User: What is the target, and where does the binder sit on it?

Reply: It is phosphatidylglycerol/phosphatidylinositol transfer protein. A helical, 93-residue minibinder lies against a largely hydrophobic strand region and a neighbouring loop, with further contacts near both ends of the target chain. All structures and outcomes here are computed, and none has been measured.

User: The target sequence is MRFSTTVAYLATCLAAPATALAIWGESASALDASLKVPGENPIEFCNADRDDDLIQITKVDLAPNPPKPGKTLLITASGDVKKTVTQGAYVKVTVKYGLIQLLTTTADLCEQLGNVDLSCPLETGKMTITKSVDLPSAIPPGTYNVLADVYSADDEKITCLKATVNFPRPSLGSFENTEEL

The starting binder is SRRERERHFRYTLRYIRRMRREYPGFADNFSKFERFLREVKRMRDRGPLSRREQEYVIRTLSRLLHEVKDDPEILMHAIIIAPRIVIYMQMPN

A model of the two together, with the target as the first chain:
Amino acid sequence: MRFSTTVAYLATCLAAPATALAIWGESASALDASLKVPGENPIEFCNADRDDDLIQITKVDLAPNPPKPGKTLLITASGDVKKTVTQGAYVKVTVKYGLIQLLTTTADLCEQLGNVDLSCPLETGKMTITKSVDLPSAIPPGTYNVLADVYSADDEKITCLKATVNFPRPSLGSFENTEEL
Amino acid sequence: SRRERERHFRYTLRYIRRMRREYPGFADNFSKFERFLREVKRMRDRGPLSRREQEYVIRTLSRLLHEVKDDPEILMHAIIIAPRIVIYMQMPN
Repeated sequence: MRFSTTVAYLATCLAAPATALAIWGESASALDASLKVPGENPIEFCNADRDDDLIQITKVDLAPNPPKPGKTLLITASGDVKKTVTQGAYVKVTVKYGLIQLLTTTADLCEQLGNVDLSCPLETGKMTITKSVDLPSAIPPGTYNVLADVYSADDEKITCLKATVNFPRPSLGSFENTEEL
Repeated sequence: SRRERERHFRYTLRYIRRMRREYPGFADNFSKFERFLREVKRMRDRGPLSRREQEYVIRTLSRLLHEVKDDPEILMHAIIIAPRIVIYMQMPN
């Protein structure tokens, strides 16, 4: 697959600090709840001040949630494009394993849109995307943190998302018991 | 345990070698991962890694990941390999 979207979409989707603190009760969790991306997901927005974001994300659903190694992950995301996104838009991606920063890179957003049958210019209006990703069973257990900070060609904020995904150890022991690859 | 650590090493090595066979255009990249896994094994055979040694391992893995950052399919496999090497260096005796 020349246009594998698997890692890029895993890397761009998912946070969960809300799960640690969302159980406080009504008053203390209001600000943390404002960062939660609506839907069945462990994703948060990076900040509360999002009125000028060029894409307003309205819902993200993951099936299964949380994602599971060795299972197909269905991602459905909806948003409202407030200003046309043109060629030159980019994503700054950070991937951490535990506390270890494994990768910090910049990706071409318009190139990545081809993976969901979209292209630049991305015109204004509401849209929904759906993508299936086959998660390898070989994914090591542990906590993965992903930050995706997205900008237009003119350096205007499109959106910013962060995610924390934990892959627990298999119930039948370690991943060393996985079948031959 | 030592037995578990050696099984983890062998599994990781087999995974790297499979990727090298399946992606001959990236054979050099996967060979770098294999050579580095073997380097980390030599470090572990001398004892637990110091903080400085662990930082070296992490920096090297980040560099190897950067070399494939523009190919999402290869990057997916590299993001499987790199955490496995991190786990290997941290496993108890």

Binder Arg7, in helix 1, grazes target Glu176. Could glutamine in its place weaken the interaction?

Reply: Unlikely; predicted binding stays similar. Gln7 has no lasting contact, so the arginine probably adds little. The starting design remains the running best.

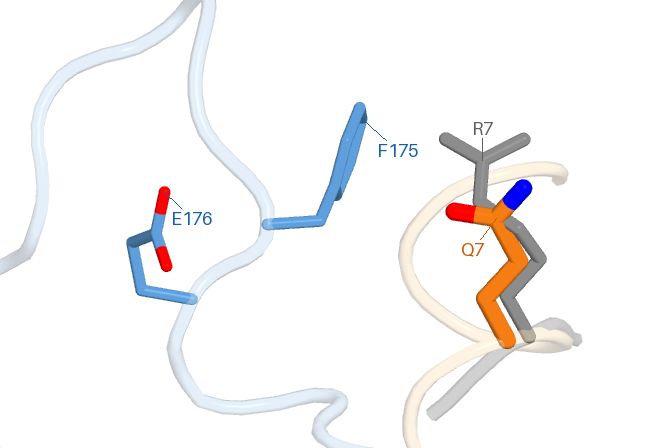
Glutamine in place of Arg7 near target Phe175 and Glu176, with the old side chain gray, the new one orange and target residues blue. In every panel, a dashed line is a polar contact in that particular model; some don't hold up in repeat predictions, and the text doesn't count them.

User: Binder Ile58, in helix 3, rests against target Ile100. What's the verdict on valine there?

Reply: Neutral, with predicted binding about the same. Valine still reaches Ile100, so the extra carbon seems dispensable. The swap is not kept.

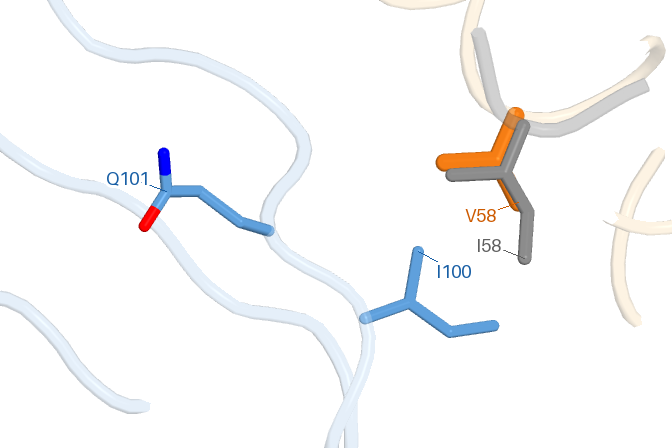
Valine in place of Ile58, with target Ile100 and Gln101.

User: Binder Ile80, in helix 4, sits against target Pro136 and Ala138. Does a glutamate variant retain, exceed or fall short of the running best's binding?

Reply: It is predicted to fall far short. No reliable bound arrangement emerges, probably because burying a charge against this nonpolar loop is costly.

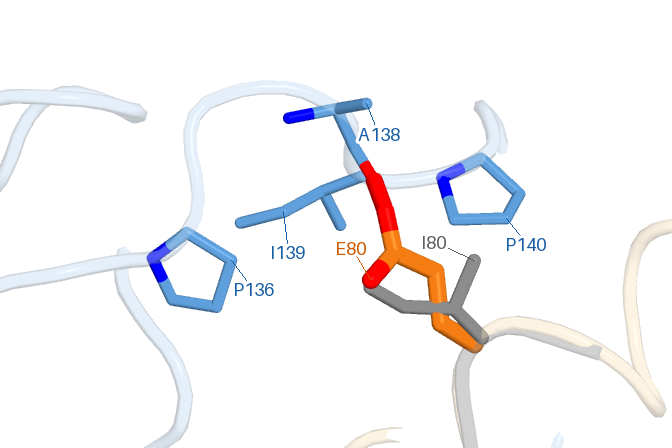
Glutamate in place of Ile80, with target Pro136, Ala138, Ile139 and Pro140.

User: Binder Tyr15 touches target Ala138 and Leu181, Arg18 touches Leu181, and His66 brushes target Leu103 through Thr105. Could phenylalanine at 15, glutamate at 18 and asparagine at 66 weaken binding?

Reply: Unlikely; it should stay similar, and the running best stands. Phe15 keeps only Ala138, Glu18 loses contact, and Asn66 skims Leu103 and Thr104, while binder Ala82 settles against target Leu102. The Leu181 contacts appear expendable, though effects could cancel.

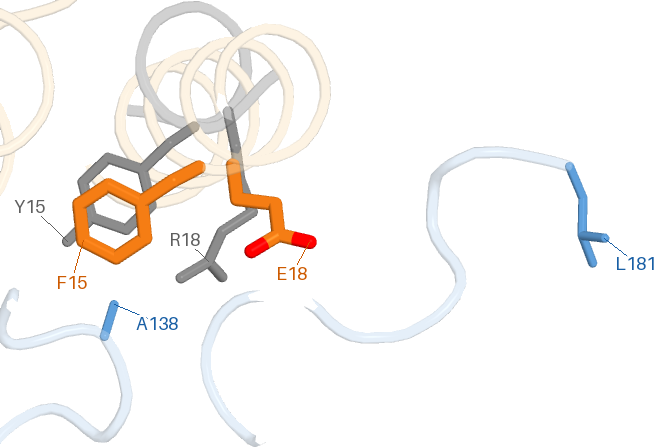
Phenylalanine in place of Tyr15 and glutamate in place of Arg18, with target Ala138 and Leu181.

User: Binder Tyr11 grazes target Ala138, Phe175, Glu176 and Thr178. Ser62 hydrogen-bonds to the backbone of target Gln101 and Leu102, and Leu75 meets target Val7 and Leu103. What's the verdict on leucine at 11 with phenylalanine at 62 and 75?

Reply: Strongly unfavourable in the prediction. The complex cannot be placed with confidence. Phe62 cannot make serine's side-chain hydrogen bonds, and either new ring might crowd the strand, but no single swap can be blamed.

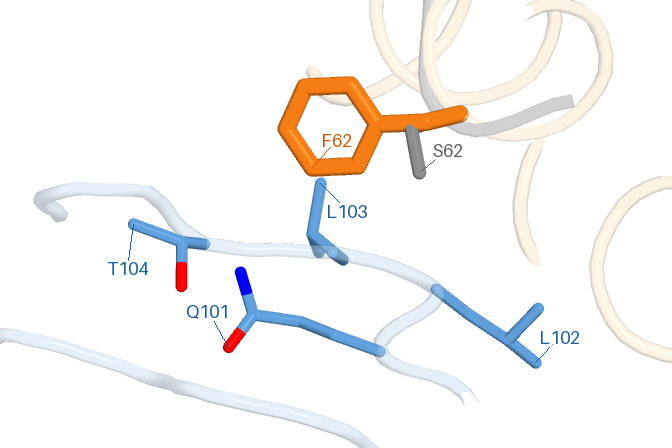
Phenylalanine in place of Ser62, with target Gln101 through Thr104.

User: Does methionine in place of binder Tyr15, which touches target Ala138 and Leu181, retain, exceed or fall short of the running best's binding?

Reply: It is predicted to retain it, and is not adopted. Met15 only brushes Ala138, while binder Ile80 gains target Pro140. An aromatic ring seems optional here.

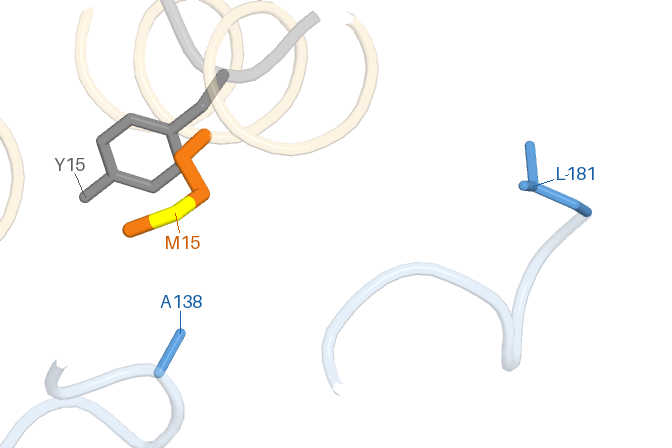
Methionine in place of Tyr15, with target Ala138 and Leu181.

User: Binder Ala82, in helix 4, lightly touches target Leu102. Could leucine there weaken the interaction?

Reply: Yes, predicted binding is far weaker, with no dependable docking. A light contact need not mean spare room: leucine may collide with the target or disturb the binder's own helices.

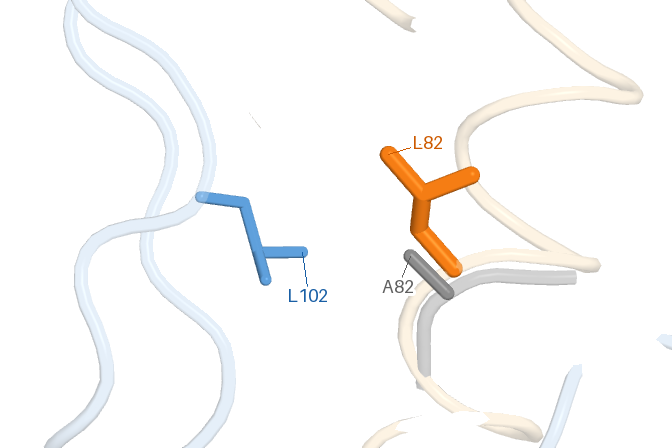
Leucine in place of Ala82, with target Leu102.

User: Binder Arg14, in helix 1, makes no consistent target contact. What's the verdict on threonine?

Reply: Neutral; computed binding is essentially unchanged. Thr14 also stays clear of the target, which probably explains it. The running best stands.

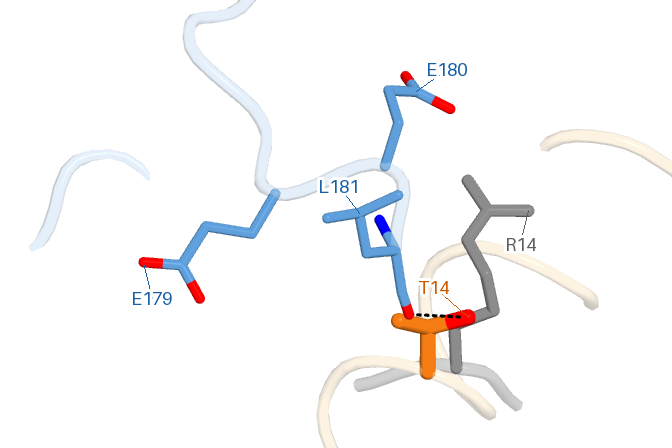
Threonine in place of Arg14, with target Glu179, Glu180 and Leu181.

User: Binder Ile58 touches target Ile100, His66 skims Leu103 through Thr105, and Ile80 meets Pro136 and Ala138. How does a variant with valine at 58, asparagine at 66 and valine at 80 compare with the running best?

Reply: It exceeds it in predicted binding and becomes the running best, with all three swaps. Val58 and Asn66 keep the old contacts, Val80 adds target Ile139, and binder Lys69 gains a hydrogen bond to target Thr105. The smaller side chains may let the surfaces sit closer. Val80 is a tempting explanation, since the other swaps appeared in neutral variants, but it is not isolated.

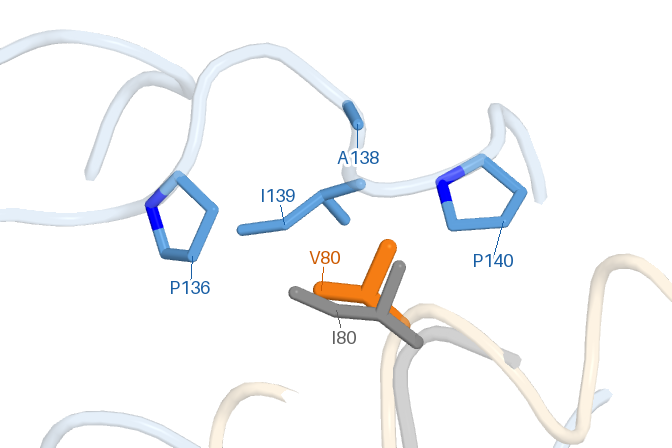
Valine in place of Ile80, with target Pro136, Ala138, Ile139 and Pro140.

User: Binder Val80 now lies against target Pro136, Ala138 and Ile139. Could leucine in its place weaken binding?

Reply: Yes, it likely does, so valine stays. Leu80 loses Ala138 and the binder moves, separating its Lys69 from target Thr105 and its Met76 from Pro136. Valine and isoleucine both branch next to the backbone, a shape that may suit this loop better.

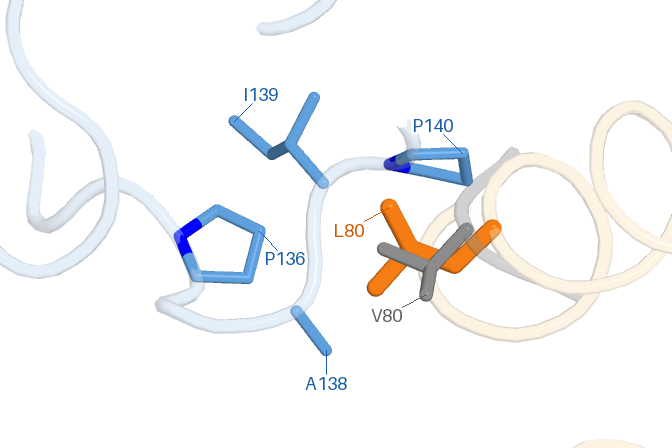
Leucine in place of Val80, with target Pro136, Ala138, Ile139 and Pro140.

User: Binder Arg84, in helix 4, leans on target Pro140. What's the verdict on methionine?

Reply: Very favourable: predicted binding improves greatly, making this the running best. Met84 lies against target Ala138 and binder Pro83 gains target Tyr144, although binder Lys69 no longer nestles against Thr105. An uncharged, hydrophobic chain probably suits this nonpolar loop better than arginine.

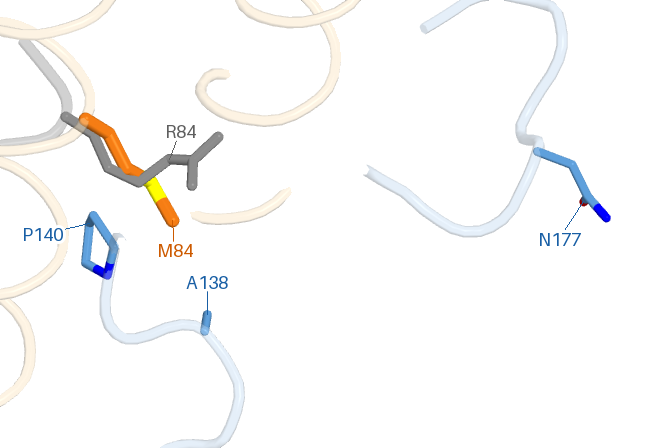
Methionine in place of Arg84, with target Ala138, Pro140 and Asn177.

User: Binder Glu6, in helix 1, has no stable target contact. Does a leucine variant retain, exceed or fall short of the running best's binding?

Reply: It should retain it, and is not kept. Leu6 finds no partner either. The binder repositions, which these contacts do not explain.

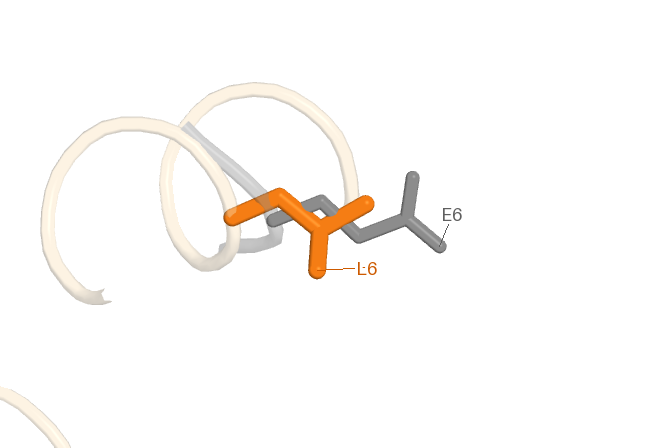
Leucine in place of Glu6, with no target residue close enough to draw.

User: In the running best, binder Glu6, His8 and Asn29 all lack persistent target contacts. Could arginine at 6, methionine at 8 and leucine at 29 weaken the interaction?

Reply: Unlikely; modelled binding stays similar, and none is adopted. The new residues do not engage the target, which probably explains the tolerance, though binder Leu65 picks up target Leu103.

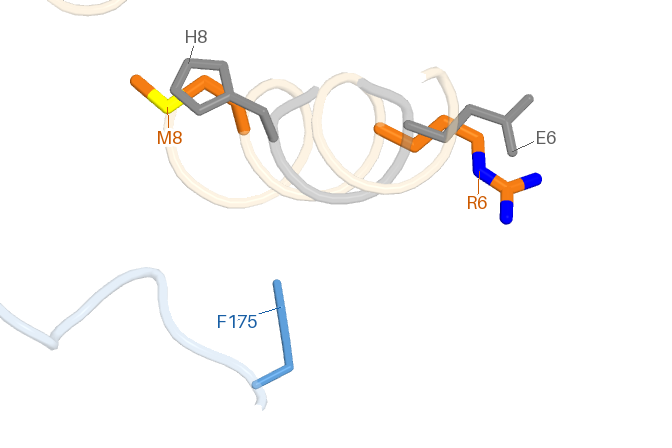
Methionine in place of His8 and arginine in place of Glu6, with target Phe175.

User: Binder Arg3 is off the interface, Leu65 touches target Leu102, and Leu75 touches Leu103. What's the verdict on lysine at 3, isoleucine at 65 and arginine at 75?

Reply: Unfavourable, with much weaker predicted binding. Lys3 stays clear, and Ile65 and Arg75 keep the old partners, but the binder shifts. Its Ser62 and Ala82 lose their hold on target Leu102, while His8 gains target Phe175 and Val80 gains Pro140. A charge beside hydrophobic Leu103 is a plausible cause, though Ile65 could also contribute.

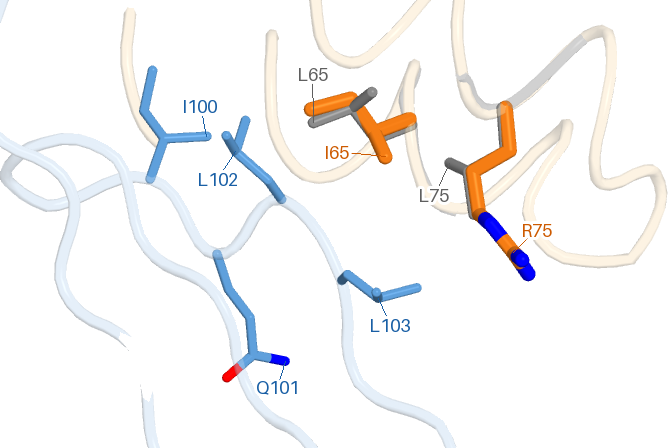
Isoleucine in place of Leu65 and arginine in place of Leu75, with target Ile100 through Leu103 and the old binder laid onto the new pose.

User: Binder Pro83, in helix 4, contacts target Tyr97, Leu102, Pro140 and Tyr144. Does valine there retain, exceed or fall short of the running best's binding?

Reply: It is predicted to exceed it and becomes the running best. Val83 keeps all but Leu102. As the binder resettles, its His77 gains target Pro136, Ala82 leaves Leu102, and Val86 leaves Tyr97 and Ile100. The gain may come from a more regular helix, since valine supplies the backbone hydrogen-bond donor that proline lacks.

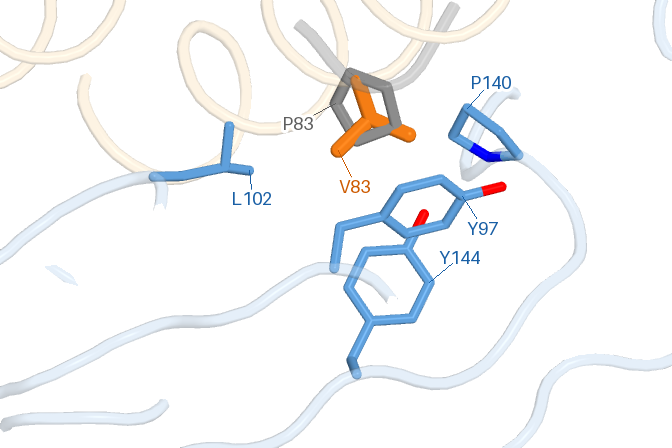
Valine in place of Pro83, with target Tyr97, Leu102, Pro140 and Tyr144.

User: Binder Met76 touches target Pro136, Val83 meets Tyr97, Pro140 and Tyr144, and Met84 touches Ala138. Could phenylalanine at 76, isoleucine at 83 and glutamine at 84 weaken binding?

Reply: Yes, the predicted loss is large. Phe76 adds target Ile139, Ile83 adds Leu102, and Gln84 trades Ala138 for Pro140. The binder is displaced, its Tyr11 and Tyr15 losing target Leu181 and its Lys69 losing the hydrogen bond to Thr105. Added bulk or a polar residue at 84 could be responsible.

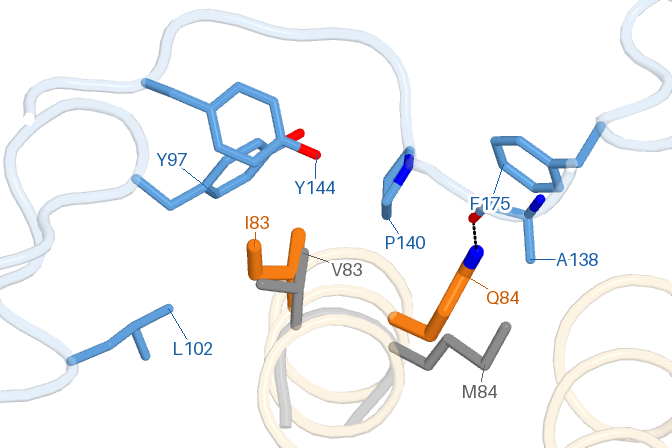
Isoleucine in place of Val83 and glutamine in place of Met84, with target Tyr97, Leu102, Ala138, Pro140 and Tyr144.

User: Binder Ser62 hydrogen-bonds to target Leu102's backbone, Glu73 touches target Met1, and Met84 touches Ala138. What's the verdict on aspartate at 62, glutamine at 73 and leucine at 84?

Reply: Neutral in the prediction, so the running best stands. Binder Asp62 and Asn66 both bond to target Thr104's backbone, Gln73 loses contact, and Leu84 moves to Pro140. Binder Tyr11 and Tyr15 again lose Leu181, and Lys69 its bond to Thr105. The new hydrogen bonds may compensate, and position 84 stays hydrophobic.

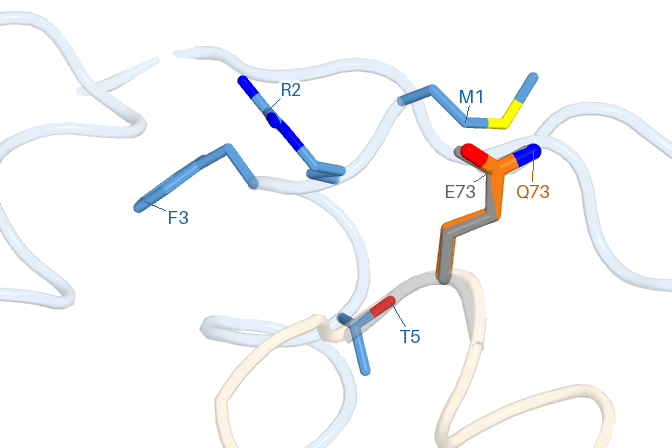
Glutamine in place of Glu73, with target Met1, Arg2, Phe3 and Thr5.

User: Binder Tyr11 rests against target Thr178 and Leu181. How does methionine in its place compare with the running best?

Reply: It is expected to retain the binding, and is not kept. Met11 disengages and binder Tyr15 loses Leu181, suggesting again that the target's tail contributes little.

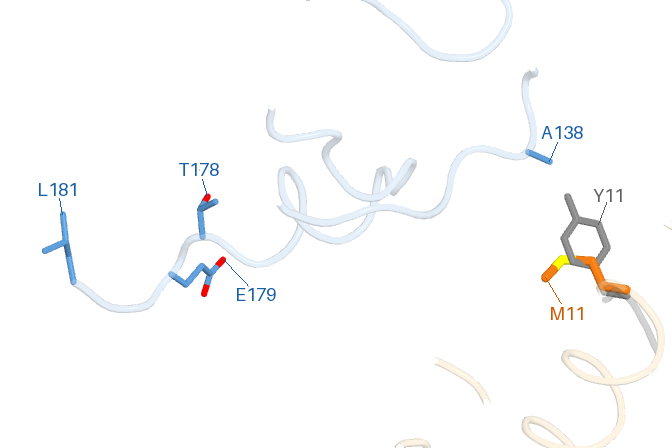
Methionine in place of Tyr11, with target Ala138, Thr178, Glu179 and Leu181.

User: Which design is best overall?

Reply: The one carrying Val58, Asn66, Val80, Val83 and Met84. Its modelled interface is confident, and its predicted binding is far better than the start's.

Its sequence is SRRERERHFRYTLRYIRRMRREYPGFADNFSKFERFLREVKRMRDRGPLSRREQEYVVRTLSRLLNEVKDDPEILMHAIVIAVMIVIYMQMPN

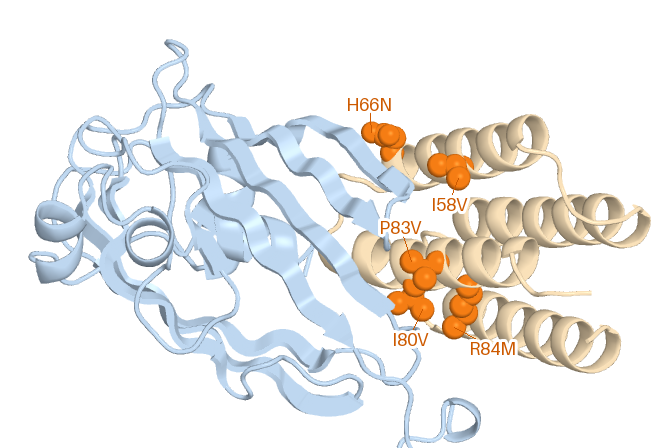
The final complex, with the target pale blue, the binder pale orange and side chains that differ from the start as orange spheres.

User: What does this target want from a binder?

Reply: The predictions favour a closely fitted hydrophobic face on binder helix 4. That means valine at 80 against target Ala138 and Ile139, valine at 83 among Tyr97, Pro140 and Tyr144, and a nonpolar chain at 84, where methionine has the clearest support. Binder Met76 and Ile87 flank these, though neither is tested alone.

Along the target's strand, the favoured design uses binder Val58, Leu65 and Leu75 to cover Ile100, Leu102 and Leu103. A small polar residue at 62 bonds to the target backbone, and binder Asn66 and Lys69 bond to Thr105. The tested positions in helix 1 appear largely permissive.

The predictions argue against glutamate or leucine at 80, bulk at 82 and arginine at 84. With less certainty, because these swaps come in groups, they also disfavour phenylalanine at 62, phenylalanine or arginine at 75, and glutamine at 84 combined with larger residues at 76 and 83.